Fitting a nanobody to the core-binding domain of XerC

A helical surface that mixes hydrocarbon side chains with acids, bases and amides poses a problem for any binder: it must cover the nonpolar parts without stranding polar groups away from water. Here that surface belongs to the core-binding domain of tyrosine recombinase XerC 1 from Ralstonia nicotianae, and the binder is a nanobody with three binding loops, CDR1 to CDR3.

Target sequence: APPHPQIGAYLDALKFERKLSQHTLASYARELAVLQQLGARFAAGIDLMRLQPHHIRRMMAQLHGGGLSGRSIARALSAWRGWYQWLA

Starting nanobody: QLQLVESGGGLVQAGGSMRLSCAASGTIVVISMGWHRQAPGKQRELVARIIVTITDYDDSVKGRFTISRDNTKNTVYLQMNSLKVEDTAVYYCAAQRPLLGNDDPDDFDYWGQGTQVTVSS

Structure prediction before any mutation:
Amino acid sequence: APPHPQIGAYLDALKFERKLSQHTLASYARELAVLQQLGARFAAGIDLMRLQPHHIRRMMAQLHGGGLSGRSIARALSAWRGWYQWLA
Amino acid sequence: QLQLVESGGGLVQAGGSMRLSCAASGTIVVISMGWHRQAPGKQRELVARIIVTITDYDDSVKGRFTISRDNTKNTVYLQMNSLKVEDTAVYYCAAQRPLLGNDDPDDFDYWGQGTQVTVSS
């Protein structure tokens, strides 16, 4: 599946507005792609841009159960929060 | 499941142009795709990659090759201009799975079967 169009738009905005490195932008892209992938599994039929807190909590539980560290989960949440704030 | 299918390879004269295509199918979200090439007797090398909209090129192809992406077709293209005999190789499409905790942008998980590009003098 291709990346959500609004993820691409966000990364373009970050590139032009904040002049972030390609490595940093690639990290944001990976974290947002994981959000999209988990959304398709745990919130099927719900617009990715309209996920609710309980969807996010379930996704976090999945990441923790898969062995991802608390630090890595915090990084993912920070990236996801940044995207949703930008959409608002 | 992700499948990558390359197309567009073949024989071309030096100085010519060629466009490679890589169609991605399946449910895996694909954010990073790239083209690698392997000439006979050489190691496989990254030629170009695209991370959503962010592009990166090997120095040997800058100004001659352009990677682009069409999300409506889930397809990535490599436009190759001003081709040289040394561009002759099998070209592979590759993609990264969307995993956290792996920050290596050069770590590709999925590979196509390859398409031969031959540049004759």

Every structure and every change in binding described here is predicted, not measured. Residues are numbered sequentially along each chain, without an antibody numbering scheme. Each step makes one or two swaps in the nanobody and is judged against the current lead, the best design up to that point.

The first step changes isoleucine 28 to methionine in CDR1. Ile28 forms a backbone-to-backbone hydrogen bond with the target's Ala1. The swap likely makes the nanobody neither tighter nor looser, and the starting design remains the lead. Met28 keeps the bond, as suits an interaction that needs no side chain, although the binder's Thr53 and Asn74 lose some packing.

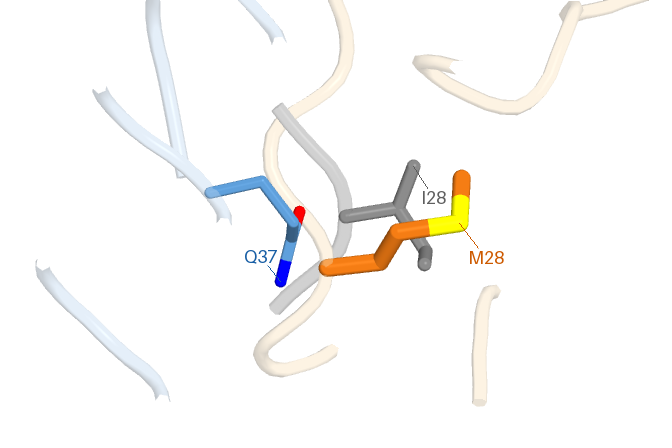
Isoleucine 28 to methionine, with the old side chain in gray, the new one in orange and the target's Gln37 in blue. Dashes in these pictures mark polar contacts in a single prediction; only those that persist from model to model count as bonds in the text.

The next step pairs isoleucine 54 to leucine in CDR2 with leucine 99 to arginine in CDR3. Ile54 rests against the target's Gln22 and Leu25, while Leu99 only grazes its Arg30 and Val34. This variant is predicted to bind better and becomes the current lead. Leu54 retains the Leu25 contact, Arg99 stays peripheral, and some contacts disappear elsewhere, including a backbone hydrogen bond from the binder's Asn102 to Arg30. The contacts do not explain the gain, and neither swap can take the credit alone.

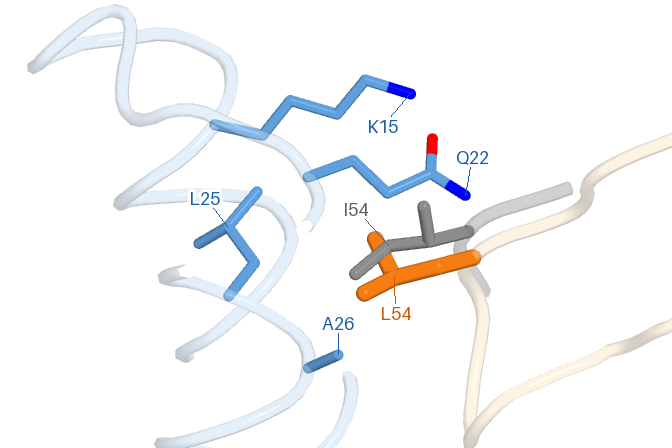
Isoleucine 54 to leucine, with the target's Lys15, Gln22, Leu25 and Ala26.

Valine 30 to threonine alters a CDR1 residue whose backbone bonds to that of the target's Ala1. Under this swap, predicted affinity goes up, and Thr30 is carried forward. The original bond persists, and the new hydroxyl adds another to the Ala1 backbone. Threonine has nearly the shape of valine, so the gain plausibly comes from adding a polar bond without adding bulk, though contacts also shift elsewhere.

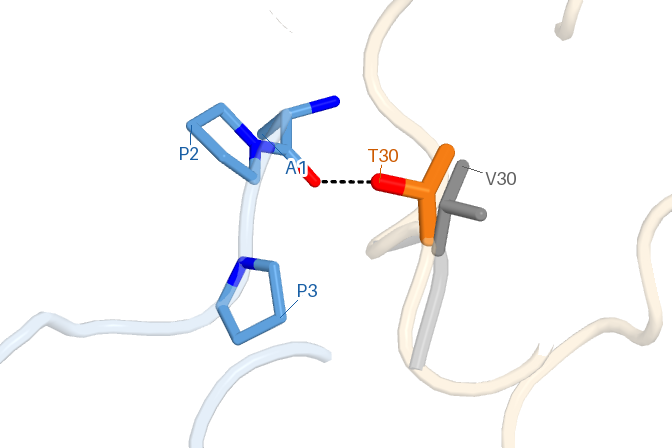
Valine 30 to threonine, with the target's Ala1, Pro2 and Pro3.

Isoleucine 51 to methionine follows in CDR2, where Ile51 lightly brushes the target's Ala26, Ala29 and Arg30. The swap likely makes a far looser binder than the current lead and is dropped. No reliable bound arrangement emerges. Such slight contacts hardly account for the loss; perhaps the branched isoleucine supports the loop in a way that flexible methionine cannot.

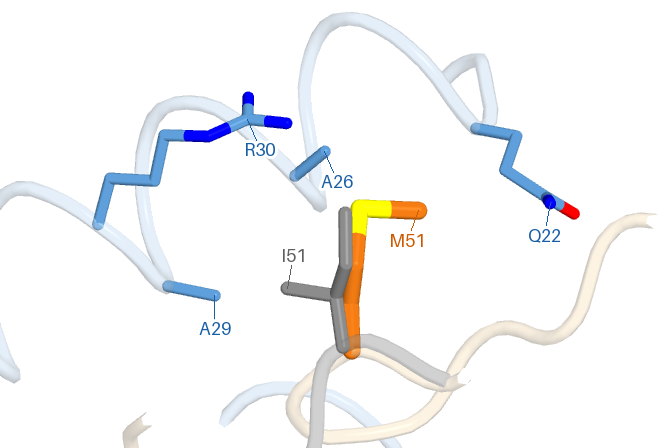
Isoleucine 51 to methionine, overlaid on the lead's pose beside the target's Ala26, Ala29 and Arg30.

Proline 98 to serine and aspartate 103 to serine come together in CDR3. Pro98 lies against the target's Ala33, Val34 and Gln37, and Asp103 just reaches its Arg30. The double serine variant is predicted to bind far worse, so the lead stands. Its position on the target is uncertain. Losing proline's rigid, nonpolar ring could be responsible, as could losing a negative charge near an arginine.

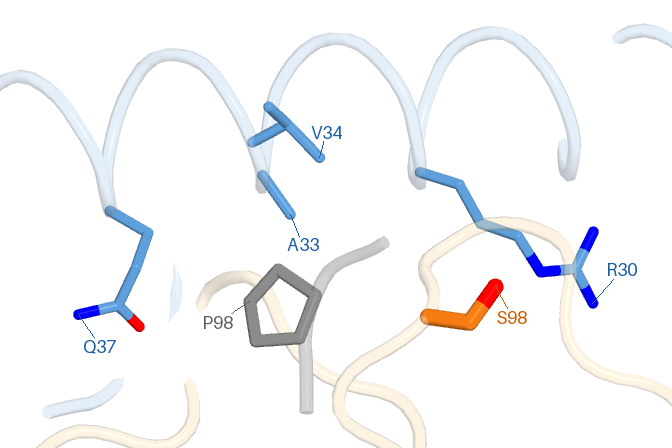
Proline 98 to serine, overlaid on the lead's pose beside the target's Arg30, Ala33, Val34 and Gln37.

Isoleucine 31 to alanine shortens a CDR1 side chain that touches the target's Pro3, Ala29 and Ala33. Computed affinity rises, and this variant becomes the current lead. Ala31 only skims Pro3 and Ala33, but the binder's Val52 now meets the target's Ile7 and Ala29, and the binder's Asn71 meets Pro3. The smaller residue may let its neighbours settle closer, a reminder that a side chain can make contacts and still be in the way.

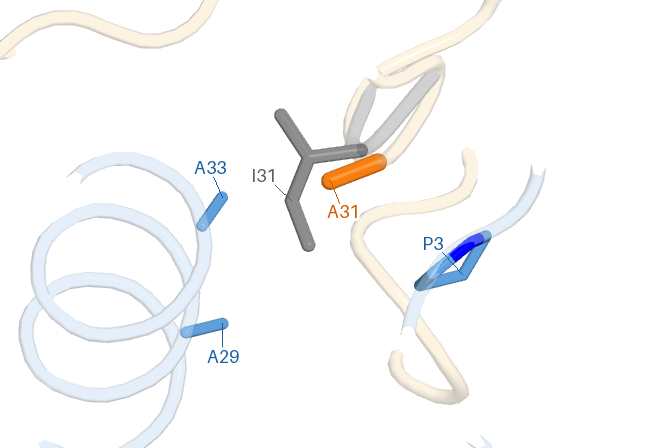
Isoleucine 31 to alanine, with the target's Pro3, Ala29 and Ala33.

Threonine 53 to valine in CDR2 is combined with leucine 100 to arginine in CDR3. Thr53 sits on the target's Gly8 and hydrogen-bonds to its Asp12; Leu100 nestles among the target's Glu31, Val34, Leu68 and Ala76. The pair likely makes binding far looser and is discarded. The complex cannot be modelled with confidence. Either swap could be at fault, since valine lacks the hydroxyl that serves Asp12 and arginine brings charge to a largely nonpolar patch.

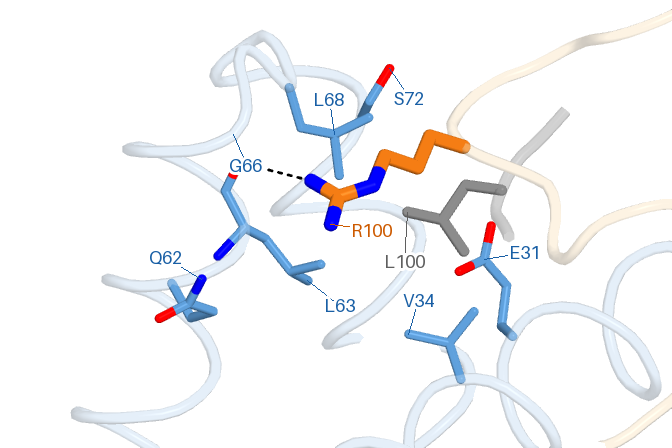
Leucine 100 to arginine, with the target's Glu31, Val34, Leu63 and Leu68.

Leucine 100 to isoleucine, made alone, moves the branch point of the side chain lying in that same patch. The variant is expected to bind about as well, and Leu100 stays. Ile100 keeps leucine's partners and adds the target's Leu63 and Ser72. The patch appears to accept either shape, and touching more residues brings no evident benefit.

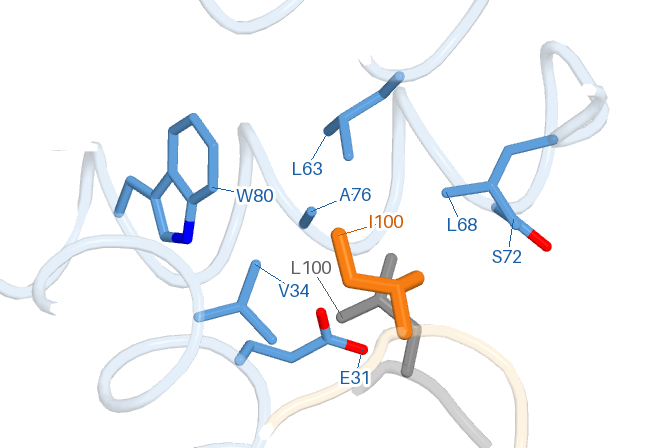
Leucine 100 to isoleucine, with the target's Glu31, Val34, Leu63, Leu68, Ser72 and Ala76.

Alanine 31 to leucine and isoleucine 51 to leucine change two lightly engaged residues, the first near the target's Pro3 and Ala33, the second near its Ala26, Ala29 and Arg30. Under these swaps, predicted affinity falls steeply, and neither is kept. There is no dependable pose to inspect. Renewed bulk at 31 and an altered shape at 51 are both plausible causes, given the earlier single swaps.

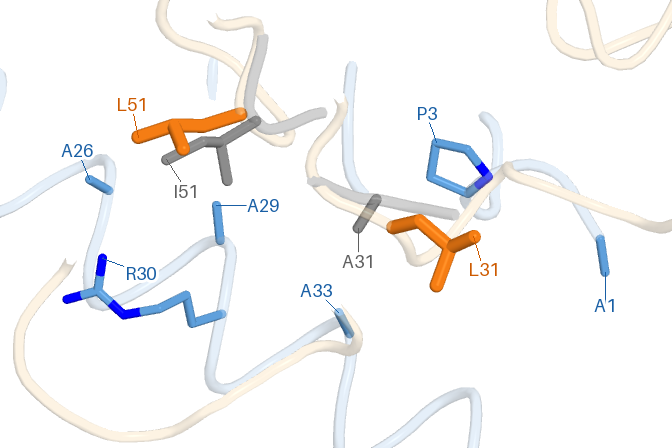
Alanine 31 to leucine and isoleucine 51 to leucine, overlaid on the lead's pose beside the target's Pro3, Ala26, Ala29 and Ala33.

Valine 52 to alanine trims a CDR2 residue that contacts the target's Pro3, Ile7, Leu11 and Ala29. The swap likely yields a much looser binder, so Val52 is retained. Ala52 reaches only Leu11, and the backbone of the binder's Thr55 loses its hydrogen bond to the target's Gln22. Some new packing appears elsewhere, but it seems a poor substitute for valine's methyl groups filling this nonpolar spot.

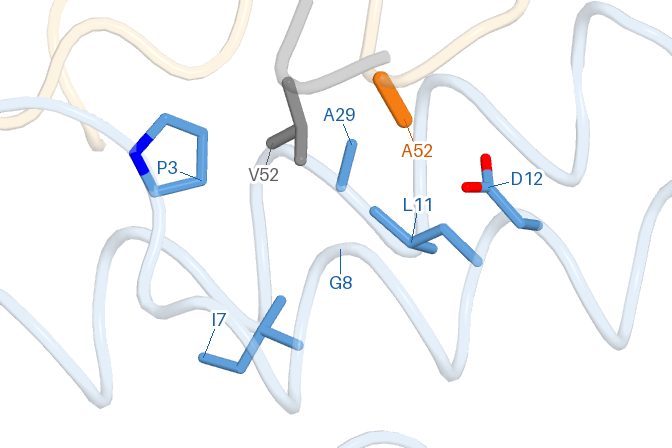
Valine 52 to alanine, with the target's Pro3, Ile7, Leu11 and Ala29.

Further along CDR2, threonine 53 to lysine accompanies leucine 54 to histidine. Thr53 engages the target's Gly8 and Asp12, and Leu54 by now covers its Leu25 and Ala26. The variant is predicted to bind far worse and is set aside. No convincing placement is found. Lysine could in principle pair with Asp12 but may be too long for the space over Gly8, while histidine may be too polar for leucine's seat.

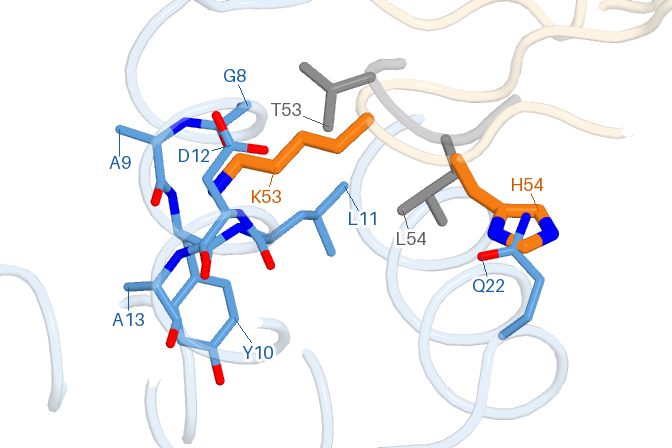
Threonine 53 to lysine and leucine 54 to histidine, overlaid on the lead's pose beside the target's Gly8, Leu11, Asp12 and Gln22.

Valine 29 to isoleucine in CDR1 comes with asparagine 102 to serine in CDR3. Val29 leans on the target's Gln36 and Gln37 and bonds to the latter through its backbone; Asn102 has no lasting contact. Modelled affinity holds steady, and the lead is unchanged. Ile29 reproduces valine's contacts and Ser102 remains free, which probably explains the tolerance. A salt bridge from the binder's Asp103 to the target's Arg30 is lost without apparent net cost.

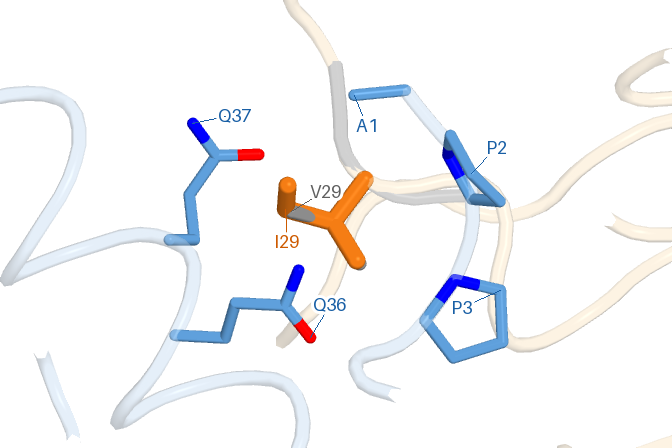
Valine 29 to isoleucine, with the target's Ala1, Pro2, Pro3, Gln36 and Gln37.

Isoleucine 51 to glutamine is paired with asparagine 102 to tyrosine. Ile51 skirts the target's Ala26, Ala29 and Arg30, while Asn102 has no regular partner. These swaps likely leave the binder far looser than the current lead and are not adopted. The new contacts cannot be assigned reliably. The methionine result casts suspicion on the loss of Ile51, though the bulky tyrosine may contribute.

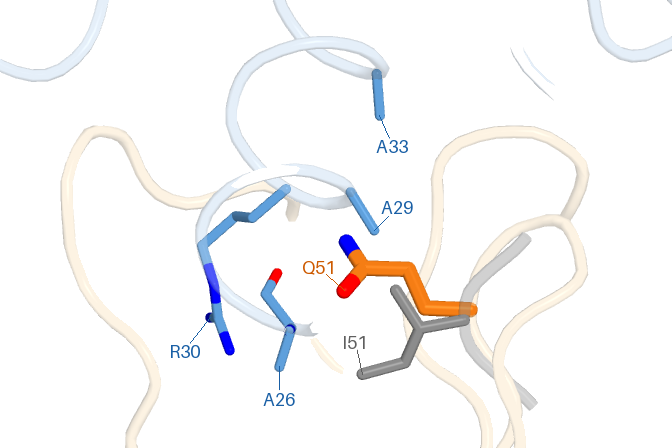
Isoleucine 51 to glutamine, with the target's Ala26, Ala29, Arg30 and Ala33.

Another step joins threonine 30 to leucine with leucine 54 to glutamine. Thr30 bonds to the target's Ala1 through both backbone and hydroxyl, and Leu54 rests on the target's Leu25 and Ala26. The variant is computed to bind much worse, and the lead keeps both residues. No trustworthy complex results. Each swap may be a mismatch, one removing a hydrogen-bonding hydroxyl and the other offering an amide to hydrocarbon, but their effects cannot be separated.

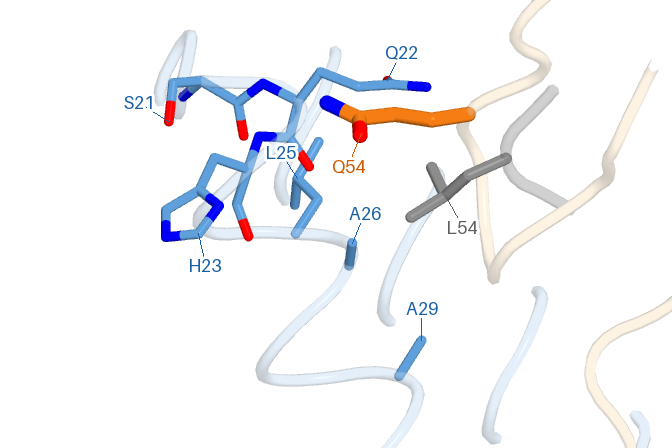
Leucine 54 to glutamine, overlaid on the lead's pose beside the target's Gln22, Leu25 and Ala26.

Isoleucine 28 to valine removes one carbon from a CDR1 residue that holds the target's Ala1 by its backbone. Predicted affinity stays about level, and Ile28 remains. Val28 makes the same bond, as methionine does, suggesting that the main chain does the work here.

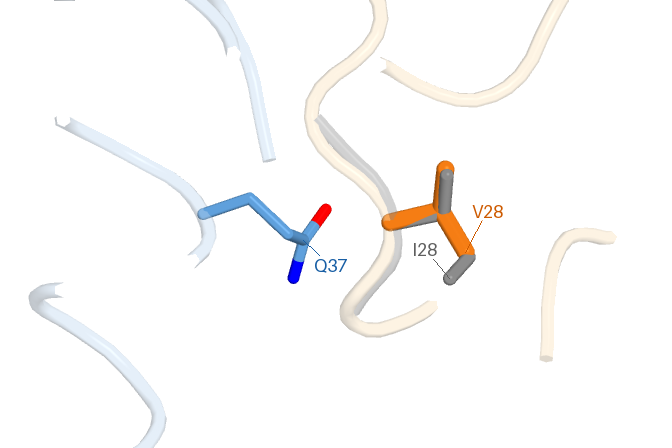
Isoleucine 28 to valine, with the target's Gln37.

Leucine 100 to glutamate and asparagine 102 to aspartate add two acids to CDR3. Leu100 contacts the target's Glu31, Val34, Leu68 and Ala76, whereas Asn102 is unengaged. The pair likely makes a far looser binder and is rejected. Neither acid finds a steady partner, the nanobody shifts on the target, and its Gly26 and Ile28 lose their backbone bonds to the target's Ala1. A carboxylate at 100 is probably ill suited to a nonpolar patch bordered by Glu31, although Asp102 may share the blame.

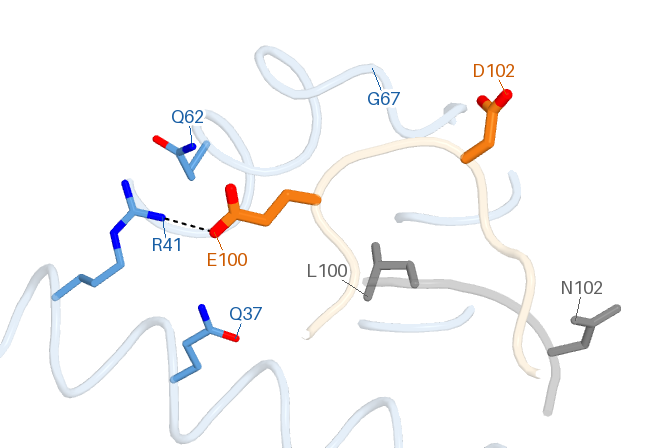
Leucine 100 to glutamate and asparagine 102 to aspartate, with the lead overlaid on the variant's pose beside the target's Gln37, Arg41, Gln62 and Gly67.

Leucine 100 to methionine offers an unbranched, uncharged side chain to the target's Glu31, Val34, Leu68 and Ala76, where leucine sits. The variant is predicted to bind about as well, and the lead stands. Met100 preserves those contacts and adds the target's Leu63. Nonpolar character seems to matter more here than exact shape.

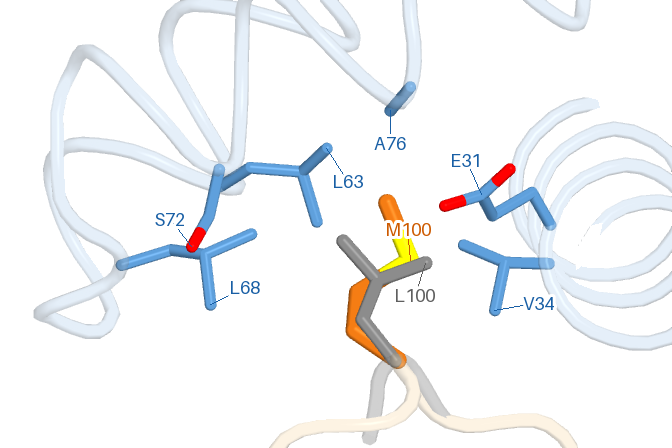
Leucine 100 to methionine, with the target's Glu31, Val34, Leu63, Leu68 and Ala76.

The best design overall carries valine 30 to threonine, isoleucine 31 to alanine, isoleucine 54 to leucine and leucine 99 to arginine. It is predicted to bind far better than the start, and its interface is modelled with confidence.

Final nanobody: QLQLVESGGGLVQAGGSMRLSCAASGTIVTASMGWHRQAPGKQRELVARIIVTLTDYDDSVKGRFTISRDNTKNTVYLQMNSLKVEDTAVYYCAAQRPRLGNDDPDDFDYWGQGTQVTVSS

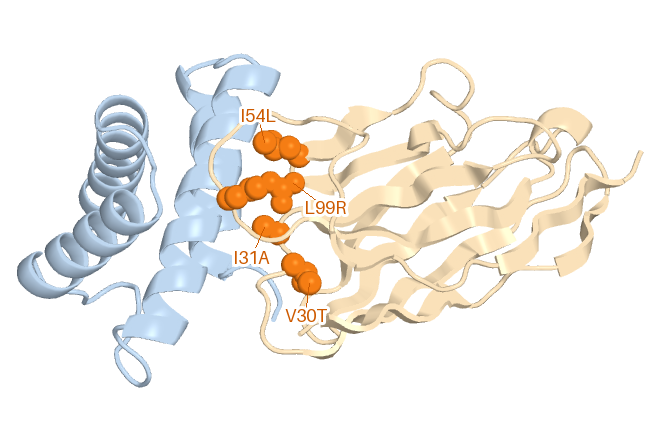
The whole final complex, with the target in pale blue, the binder in pale orange and the side chains that differ from the start as orange spheres.

Against this target, the predictions favor modest nonpolar side chains flanked by well-placed hydrogen bonds. In CDR1, the backbones of Gly26, Ile28 and Thr30 hold the target's Ala1, helped by the hydroxyl at 30. Valine or isoleucine at 29 covers the target's Gln36 and Gln37, and position 31 is best kept small. In CDR2, the favored set is Ile51, despite its faint contacts, Val52 against the target's Pro3, Ile7, Leu11 and Ala29, Thr53 bonded to its Asp12, and Leu54 over its Leu25 and Ala26. In CDR3, Pro98 lies against the target helix around Val34, and leucine, isoleucine or methionine serves at 100.

The predictions most clearly disfavor shrinking Val52, putting methionine at 51 and retaining isoleucine's bulk at 31. On the less direct evidence of paired swaps, they also discourage other replacements for Ile51, charge at 100, polar residues at 54, and the loss of Thr53 or Pro98.